Researcher: The target is a rhodanese-related sulfurtransferase from Hymenobacter.

Target sequence: MEILAWLQAWYVARCDGEWEFREGIKLLSVSNPGWSVEINVSDTPLEDARIPLTQFHQSATDWYGYFLEDALFVGSGDPAKLEIILQVFRSLIEDSLPVASSATGS

Starting antibody Fv, with heavy (HC) and light (LC) chains each numbered sequentially: VH: EVKLQESGPGLVAPSQSLSITCTVSGFSLTDFYVNWVRQPPGKGLEWLGMINVDGDTYYNSALKSRLSISKDNSKSQVFLKMNSLQTDDTARYYCARIEIVFFRDKSDYWGQGTSVTVSS VL: DIELTQSPASLAVSLGQRATISCRASKSVILYGVNALFWYQQKPGQPPKLLIYLATYRDSGVPDRFWGSGSGTDFTLNIHPVEEEDAATYYCQHSDSTPSTFGAGTKLEIK

The two are predicted to dock like this:
Amino acid sequence: MEILAWLQAWYVARCDGEWEFREGIKLLSVSNPGWSVEINVSDTPLEDARIPLTQFHQSATDWYGYFLEDALFVGSGDPAKLEIILQVFRSLIEDSLPVASSATGS
Amino acid sequence: EVKLQESGPGLVAPSQSLSITCTVSGFSLTDFYVNWVRQPPGKGLEWLGMINVDGDTYYNSALKSRLSISKDNSKSQVFLKMNSLQTDDTARYYCARIEIVFFRDKSDYWGQGTSVTVSS
Amino acid sequence: DIELTQSPASLAVSLGQRATISCRASKSVILYGVNALFWYQQKPGQPPKLLIYLATYRDSGVPDRFWGSGSGTDFTLNIHPVEEEDAATYYCQHSDSTPSTFGAGTKLEIK
């Protein structure tokens, strides 16, 4: 499934009349330039999860990073990194599903 | 190994111009930004300005009319020029490398600084 | 224009005890989900050394006895246990691609 279609399906599944009023997903272009991503994971298996700041930096034009804290997934990156950040988020969600830990999670 | 080294005139007369060269190695000026910071004797740190990978410059607003930052990527050098020196411009002048982290400027490596005295 | 106020201006702490240094910003430094707040250590005759970035993350090679906390406008740098080599001046900084600001510094002495 393409990442945009996956994100939309995930968002639809989160909407319950309350979650979406807590600023569920924010995707912003930033003037530096680049992308800022904030996704509310309250009421999900990730609500109490913590991921320390994880960074990938090759240069001022080739970088991204993310963390998870206080029920908020936060990512940012250069202009070419939006999809990679969203794929990280997808992987975290799919790995959090209550299934046996055999070769494939999703 | 990442290194930055400042080279300047040491002693300058009031009203003259200051020129300092920051020579970098272990990284490319096309990949990292560079900060300029000064510290008067016995006092705190003062940000002067920075230059990004595209050569765009940003300055401390109180000093902007007197400051000019430029670079030569092929020589791995960043240049600070300050005009109309006064005795209160006496300080140690530093350059520092900037790594971008979540759109913020992390000054991760610093030169040893070069001392500039403006005689009264 | 963000102003940073550090307190105290100096403190003396016994070996093995906790040192706590405060930095207050005149307005929130949160932008795009992170606090644009940094801590530096400067020993006499040396350049500043980065300790903490984005308020709470230790730079590479910084010992676990240093940690930052706080968010928005109120920040602390903690040192526990204090060791002899920690005698230095500590600066907070707000930094992005616009004008940067340093606090006035806090001098730590070992008594």
């Amino acid at each position: 499934m393409e990442i945009l279609a996956w994100l939309q399906a995930w968002y639809v599944a989160r909407c319950d009349g309350e979650w979406e009023f807590r600023e569920g997903i924010k995707l912003l272009s930033v003037s530096n330039p680049g992308w800022s991503v904030e996704i509310n994971v309250s009421d999900t298996p990730l609500e109490d999860a913590r991921i320390p700041l994880t960074q990938f930096h090759q240069s001022a034009t080739d970088w991204y990073g993310y963390f998870l804290e206080d029920a908020l997934f936060v990512g940012s990156g250069d202009p070419a990194k939006l999809e990679i950040i969203l794929q990280v988020f997808r992987s975290l969600i799919e790995d959090s599903l209550p299934v046996a830990s055999s070769a494939t999670g999703s | 190994e990442v290194k930055l080294q400042e080279s300047g005139p040491g002693l300058v007369a009031p009203s003259q111009s200051l020129s300092i060269t920051c020579t970098v190695s272990g990284f490319s000026l096309t990949d990292f930004y560079v900060n300029w910071v000064r510290q008067p004797p016995g006092k705190g740190l003062e940000w002067l300005g920075m230059i990004n990978v595209d050569g765009d410059t940003y300055y401390n607003s109180a000093l902007k009319s007197r400051l000019s930052i430029s670079k030569d990527n092929s020589k791995s050098q960043v240049f600070l020029k300050m005009n109309s020196l006064q005795t209160d411009d006496t300080a140690r002048y530093y350059c520092a490398r900037i790594e971008i982290v979540f759109f913020r400027d992390k000054s991760d490596y610093w030169g040893q600084g070069t001392s500039v005295t403006v005689s009264s | 224009d963000i102003e940073l106020t550090q307190s105290p201006a100096s403190l003396a702490v016994s070996l093995g005890q906790r040192a706590t240094i405060s930095c207050r910003a005149s307005k929130s430094v949160i932008l795009y989900g992170v606090n644009a707040l940094f801590w530096y250590q400067q020993k006499p005759g040396q350049p500043p050394k980065l300790l903490i970035y984005l308020a709470t993350y230790r730079d590479s090679g910084v010992p676990d006895r240093f940690w930052g906390s706080g968010s928005g406008t109120d920040f602390t740098l903690n040192i526990h246990p204090v060791e002899e080599e920690d005698a230095a001046t500590y600066y907070c900084q707000h930094s992005d691609s616009t004008p940067s600001t340093f606090g006035a510094g806090t001098k730590l002495e070992i008594k």

Modeller: Every structure and binding outcome discussed here is computed, not measured.

Researcher: What happens with HC Phe102 to Trp together with LC Ser97 to Ile?

Modeller: HC Phe102, in CDR-H3, lies against target Leu53, Gly65, Tyr66, Phe67, Val74, Gly75 and Ser76, while LC Ser97 grazes target Asn32. Predicted binding is weaker than for the starting design, which remains our reference. Trp reaches the same residues and Ile rests on Asn32, but HC Val101 loses target Gln55 and LC Tyr32 loses target Leu28. The added bulk may displace neighbours, though neither mutation can be singled out.

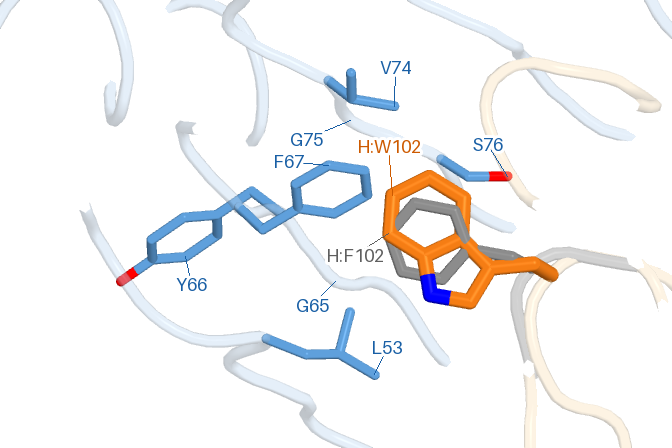
HC Phe102 to Trp, with the old side chain gray, the new one orange, and target residues including Leu53, Phe67 and Val74 blue. Dashes in these pictures mark polar contacts in a single prediction; a bond that most other predictions lack is treated as absent in the text.

Researcher: And HC Phe102 to Gly?

Modeller: This removes the ring lying over target Gly65 and Gly75. Predicted binding is far weaker, and no reliable bound arrangement emerges. Those glycines probably leave a hollow on the target's strands that the binder needs to fill.

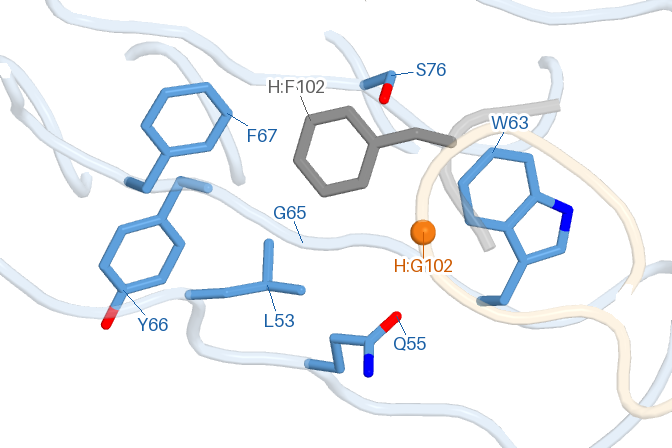
HC Phe102 to Gly, overlaid on the reference pose near target Leu53, Gly65 and Phe67.

Researcher: What about HC Val101 to Ile?

Modeller: This CDR-H3 valine touches target Gln55. Predicted binding is essentially unchanged, so the reference keeps Val. Ile makes the same contact, and its extra carbon seems to add nothing useful.

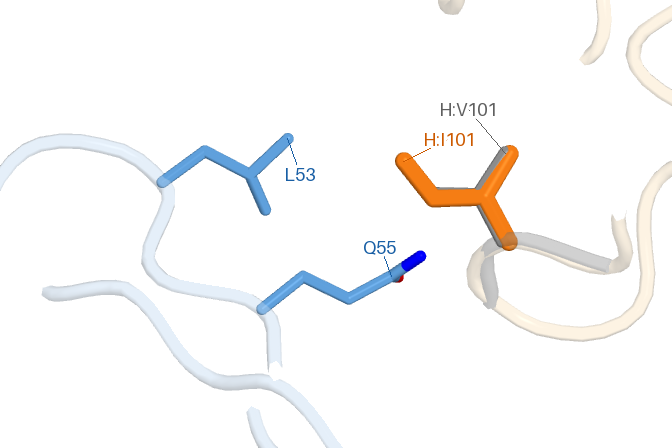
HC Val101 to Ile, beside target Leu53 and Gln55.

Researcher: How does HC Phe102 to Ser fare?

Modeller: The ring that meets target Leu53, Phe67 and Val74 gives way to a small polar group. The variant has much weaker predicted binding and cannot be placed on the target with confidence. A hydroxyl is presumably no substitute for a broad nonpolar surface.

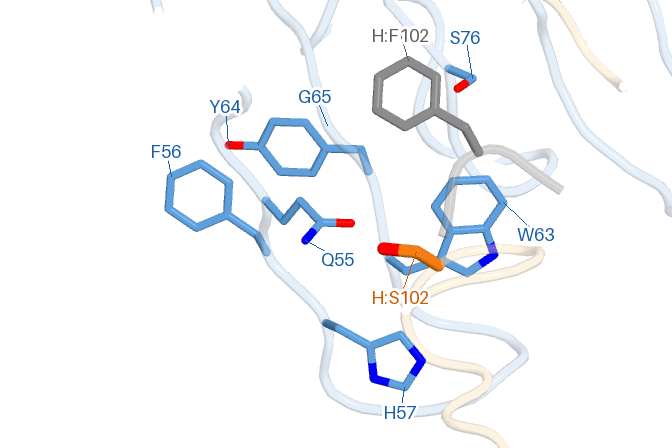
HC Phe102 to Ser, overlaid on the reference pose near target Trp63, Gly65 and Ser76.

Researcher: What comes of LC Val34 to Ile with LC Ser97 to Gly?

Modeller: LC Val34, in CDR-L1, leans on target Phe67, and LC Ser97, in CDR-L3, just reaches target Asn32. Together the mutations make predicted binding far weaker, leaving the new contacts uncertain. Ile might crowd Phe67, or Gly might loosen its loop, but the two effects cannot be separated.

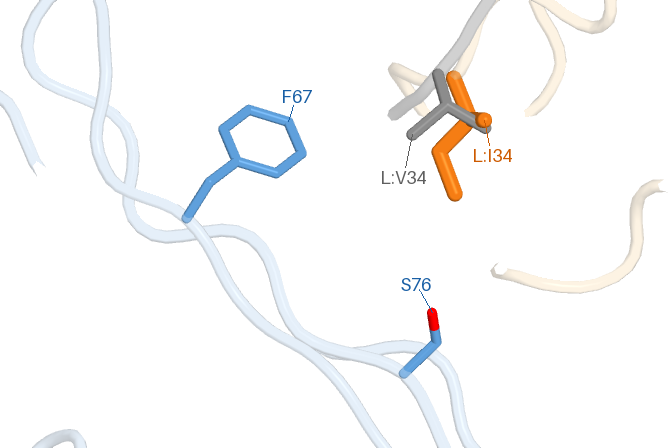
LC Val34 to Ile, overlaid on the reference pose near target Phe67 and Ser76.

Researcher: And LC Tyr53 to His?

Modeller: This framework tyrosine sits against target Leu53 and hydrogen-bonds to target Gln55. With His, predicted binding is much weaker, and the binder's position is unresolved. The smaller, more polar ring probably covers the leucine poorly and may fall short of Gln55.

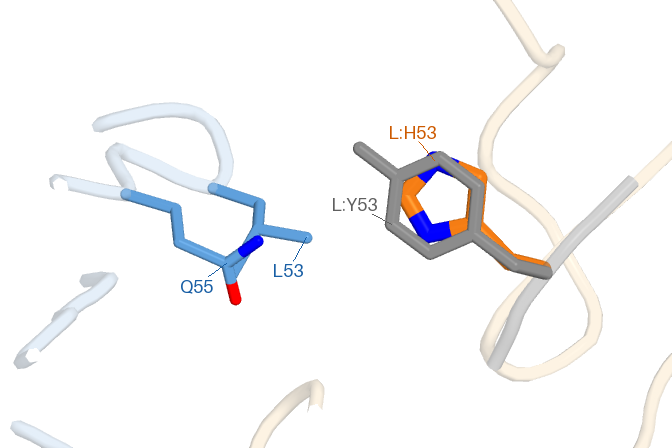
LC Tyr53 to His, beside target Leu53 and Gln55.

Researcher: What does LC Gly33 to Arg do?

Modeller: This CDR-L1 glycine hydrogen-bonds through its backbone to target Glu38. Predicted binding becomes far stronger, and the variant is the new reference. Arg forms a salt bridge with Glu38 and lies along target Leu72 and Val74. Backbone hydrogen bonds also appear from HC Ile100 to target His57 and from HC Phe103 to target Asn32. Arginine's charged tip and long aliphatic stem likely suit an acid beside nonpolar residues, enough to outweigh the nearby positive charge of target Lys26.

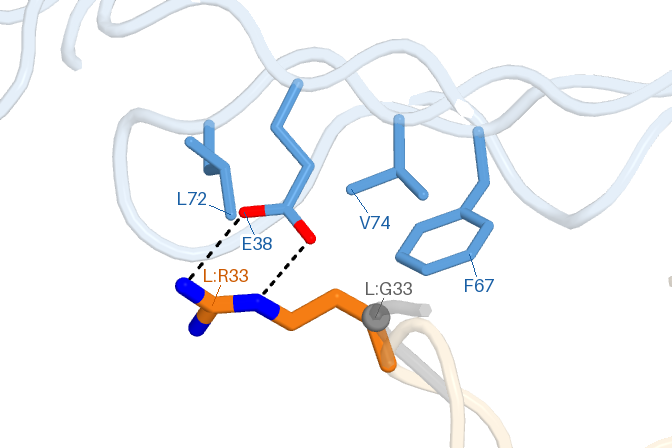
LC Gly33 to Arg, with target Glu38, Phe67, Leu72 and Val74.

Researcher: What about HC Arg104 to Ile plus LC Tyr57 to Ser?

Modeller: HC Arg104 has no lasting contact with the target, while LC Tyr57, in CDR-L2, rests on target Leu53. The pair gives stronger predicted binding, so both join LC Arg33 in the reference. Ile also finds no steady partner, Ser only brushes Leu53, and LC Tyr32 loses target Ser36. These contacts do not explain the gain, and neither mutation can be credited alone.

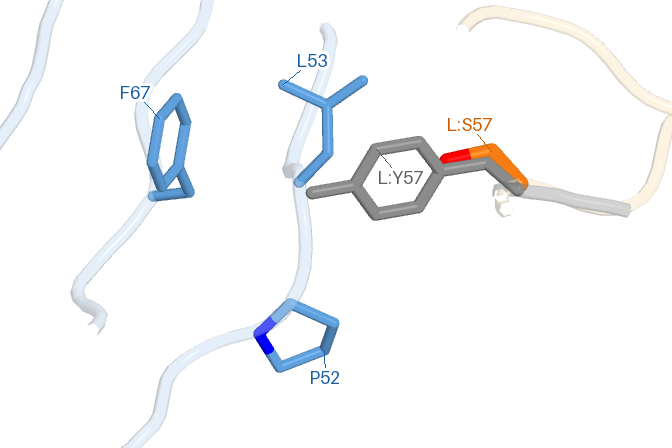
LC Tyr57 to Ser, with target Pro52, Leu53 and Phe67.

Researcher: How does HC Val101 to Ile behave on this reference?

Modeller: The valine still touches target Gln55. This time predicted binding is weaker, so Val stays. Ile keeps Gln55 and also reaches target Leu53, showing that an extra contact need not help. Since the same mutation is neutral in the starting design, its effect seems to depend on the surrounding residues.

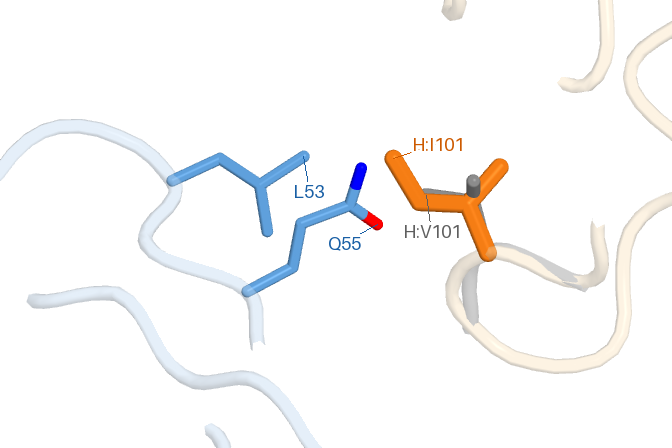
HC Val101 to Ile, near target Leu53 and Gln55.

Researcher: And HC Asp31 to His with LC Tyr53 to Met?

Modeller: HC Asp31, in CDR-H1, touches target Ser59 and shares a backbone-to-backbone hydrogen bond with target Ala60. LC Tyr53 now contacts only target Leu53. The result is weaker predicted binding, and neither mutation is kept. His preserves both interactions, whereas Met hardly reaches Leu53. Losing the ring's packing is a plausible cause, though His may contribute.

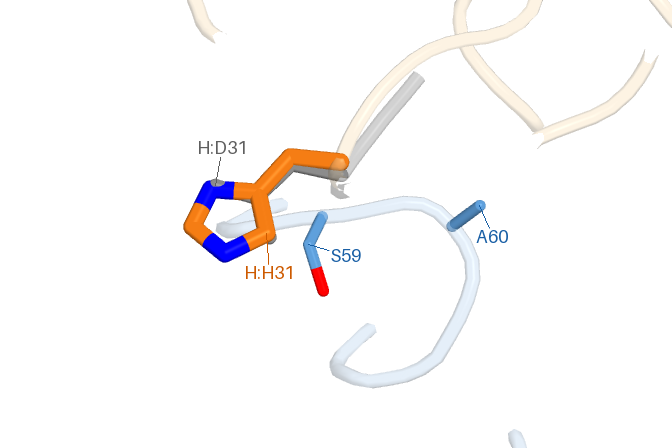
HC Asp31 to His, beside target Ser59 and Ala60.

Researcher: What happens with HC Phe102 to Leu?

Modeller: Phe still spans the patch around target Gly65 and Gly75. Predicted binding is far weaker with Leu. It retains target Leu53, Gly65, Phe67 and Ser76 but misses Tyr66, Val74 and Gly75. Being hydrophobic is apparently not enough without the reach and flat face of the ring.

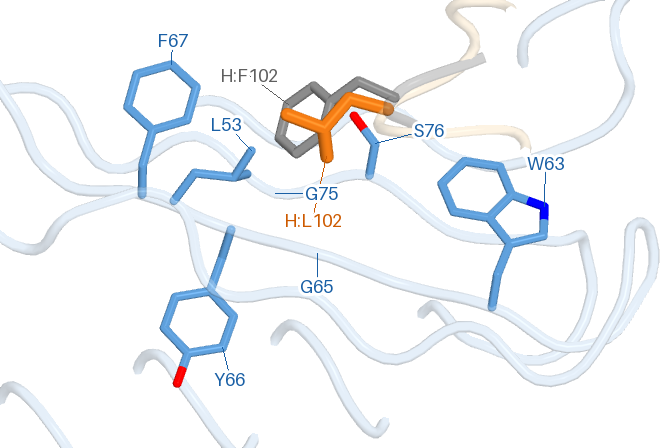
HC Phe102 to Leu, with target Leu53, Gly65, Phe67 and Ser76.

Researcher: And HC Tyr33 to His?

Modeller: This CDR-H1 tyrosine presses against Ala60 in a target loop. Predicted binding is stronger, and His enters the reference. It makes only glancing contact with Ala60, so the contacts offer no clear explanation. A smaller ring may simply be easier to accommodate beside this loop.

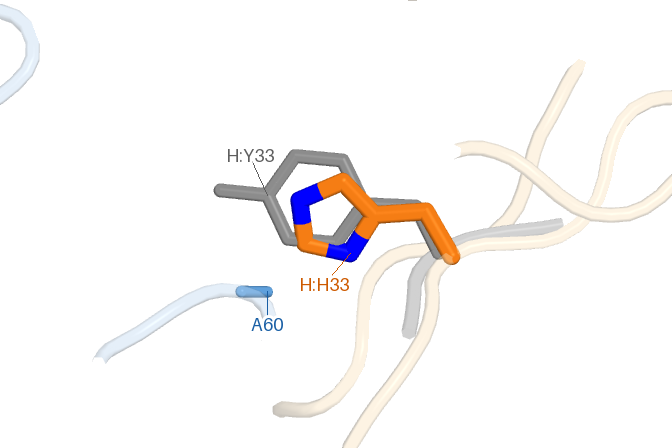
HC Tyr33 to His, beside target Ala60.

Researcher: What does LC Pro99 to Ser do?

Modeller: This CDR-L3 proline has no consistent partner on the target. Predicted binding stays about level, and the reference keeps Pro. Ser has no steady partner either, which probably explains the indifference.

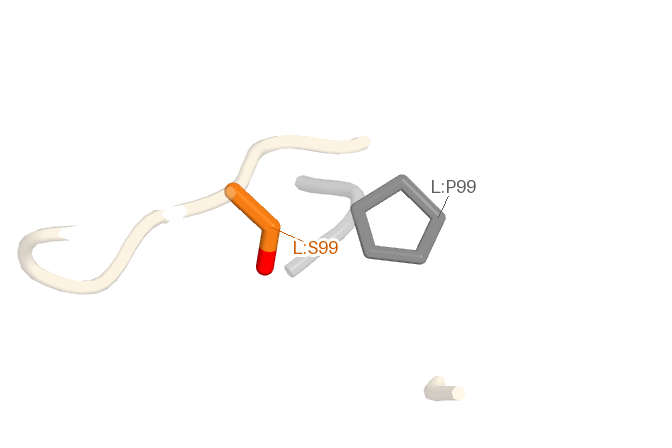
LC Pro99 to Ser, with no target residue near enough to show.

Researcher: How about LC Tyr53 to Arg?

Modeller: The tyrosine ring lies against target Leu53. Much weaker predicted binding follows, with no dependable picture of the complex. A flexible, charged side chain is probably a poor partner for leucine. Together with the His and Met variants, this suggests a preference for a large, mostly nonpolar ring.

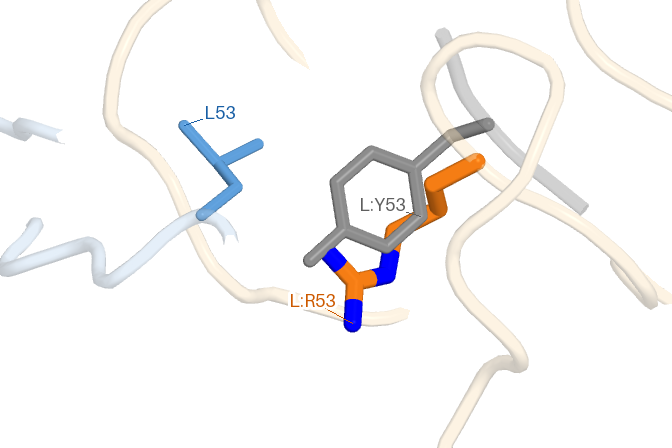
LC Tyr53 to Arg, overlaid on the reference pose near target Leu53.

Researcher: What comes of HC Val53 to Ile with HC Val101 to Ile?

Modeller: HC Val53, in CDR-H2, contacts target Ala60, and HC Val101 contacts target Gln55. Predicted binding is weaker, so both valines remain. HC Ile53 keeps Ala60, while HC Ile101 again adds target Leu53. The latter mutation could account for the loss, given its effect alone on the previous reference, but the role of HC Ile53 is unresolved.

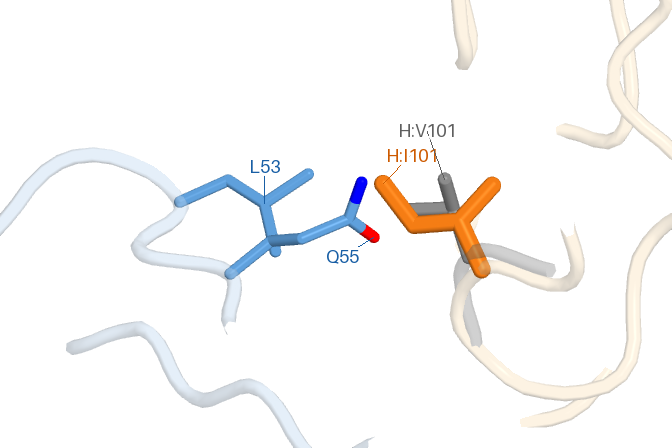
HC Val101 to Ile, with target Leu53 and Gln55.

Researcher: And HC Phe102 to Trp by itself?

Modeller: Phe covers its usual patch, including target Tyr66, Phe67 and Val74. Against the reference, predicted binding is far weaker. Trp touches the same residues, and HC Phe103 regains a backbone hydrogen bond to target Asn32 that the current reference lacks. However, HC Phe32 loses target His57, HC Val53 loses target Ala60, and LC Tyr53 loses target Leu53. The larger ring probably fits only by shifting the rest of the binder.

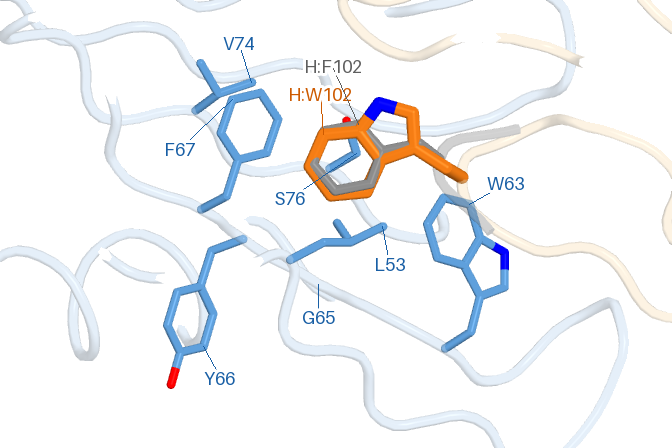
HC Phe102 to Trp, with target Leu53, Tyr66, Phe67 and Val74.

Researcher: Which design comes out best overall?

Modeller: The reference carrying LC Gly33 to Arg, LC Tyr57 to Ser, HC Arg104 to Ile and HC Tyr33 to His. Its predicted binding is far stronger than the starting design's, and its interface is modelled with confidence.

Final sequence: VH: EVKLQESGPGLVAPSQSLSITCTVSGFSLTDFHVNWVRQPPGKGLEWLGMINVDGDTYYNSALKSRLSISKDNSKSQVFLKMNSLQTDDTARYYCARIEIVFFIDKSDYWGQGTSVTVSS VL: DIELTQSPASLAVSLGQRATISCRASKSVILYRVNALFWYQQKPGQPPKLLIYLATSRDSGVPDRFWGSGSGTDFTLNIHPVEEEDAATYYCQHSDSTPSTFGAGTKLEIK

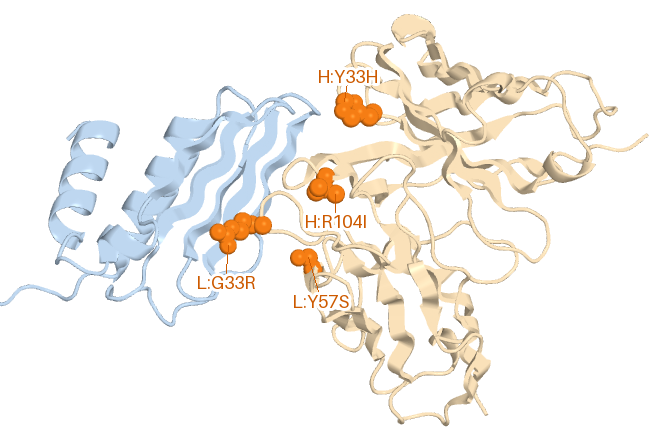
The whole final complex, with the target pale blue, the binder pale orange and the mutated side chains as orange spheres.

Researcher: What does this target want from a binder?

Modeller: The predictions favor Phe at HC 102, covering the strands around target Gly65 and Gly75. They also favor Arg at LC 33, pairing with target Glu38 beside Leu72 and Val74, and Tyr at LC 53 against target Leu53. HC Phe103 covers a neighbouring patch that includes target Val30, Trp35 and Trp63, while HC Asp31, Glu99 and Ile100 hydrogen-bond to target Ala60, Gln55 and His57 respectively, though no variant isolates their importance.

Around that core, the predictions favor Val at HC 101, His at HC 33, and HC Ile104 with LC Ser57 as a pair. They disfavor shrinking or enlarging HC Phe102, replacing LC Tyr53 with His or Arg, and combining LC Ile34 with LC Gly97. Extra bulk deserves caution, because a side chain can keep all its own contacts while others across the interface are lost.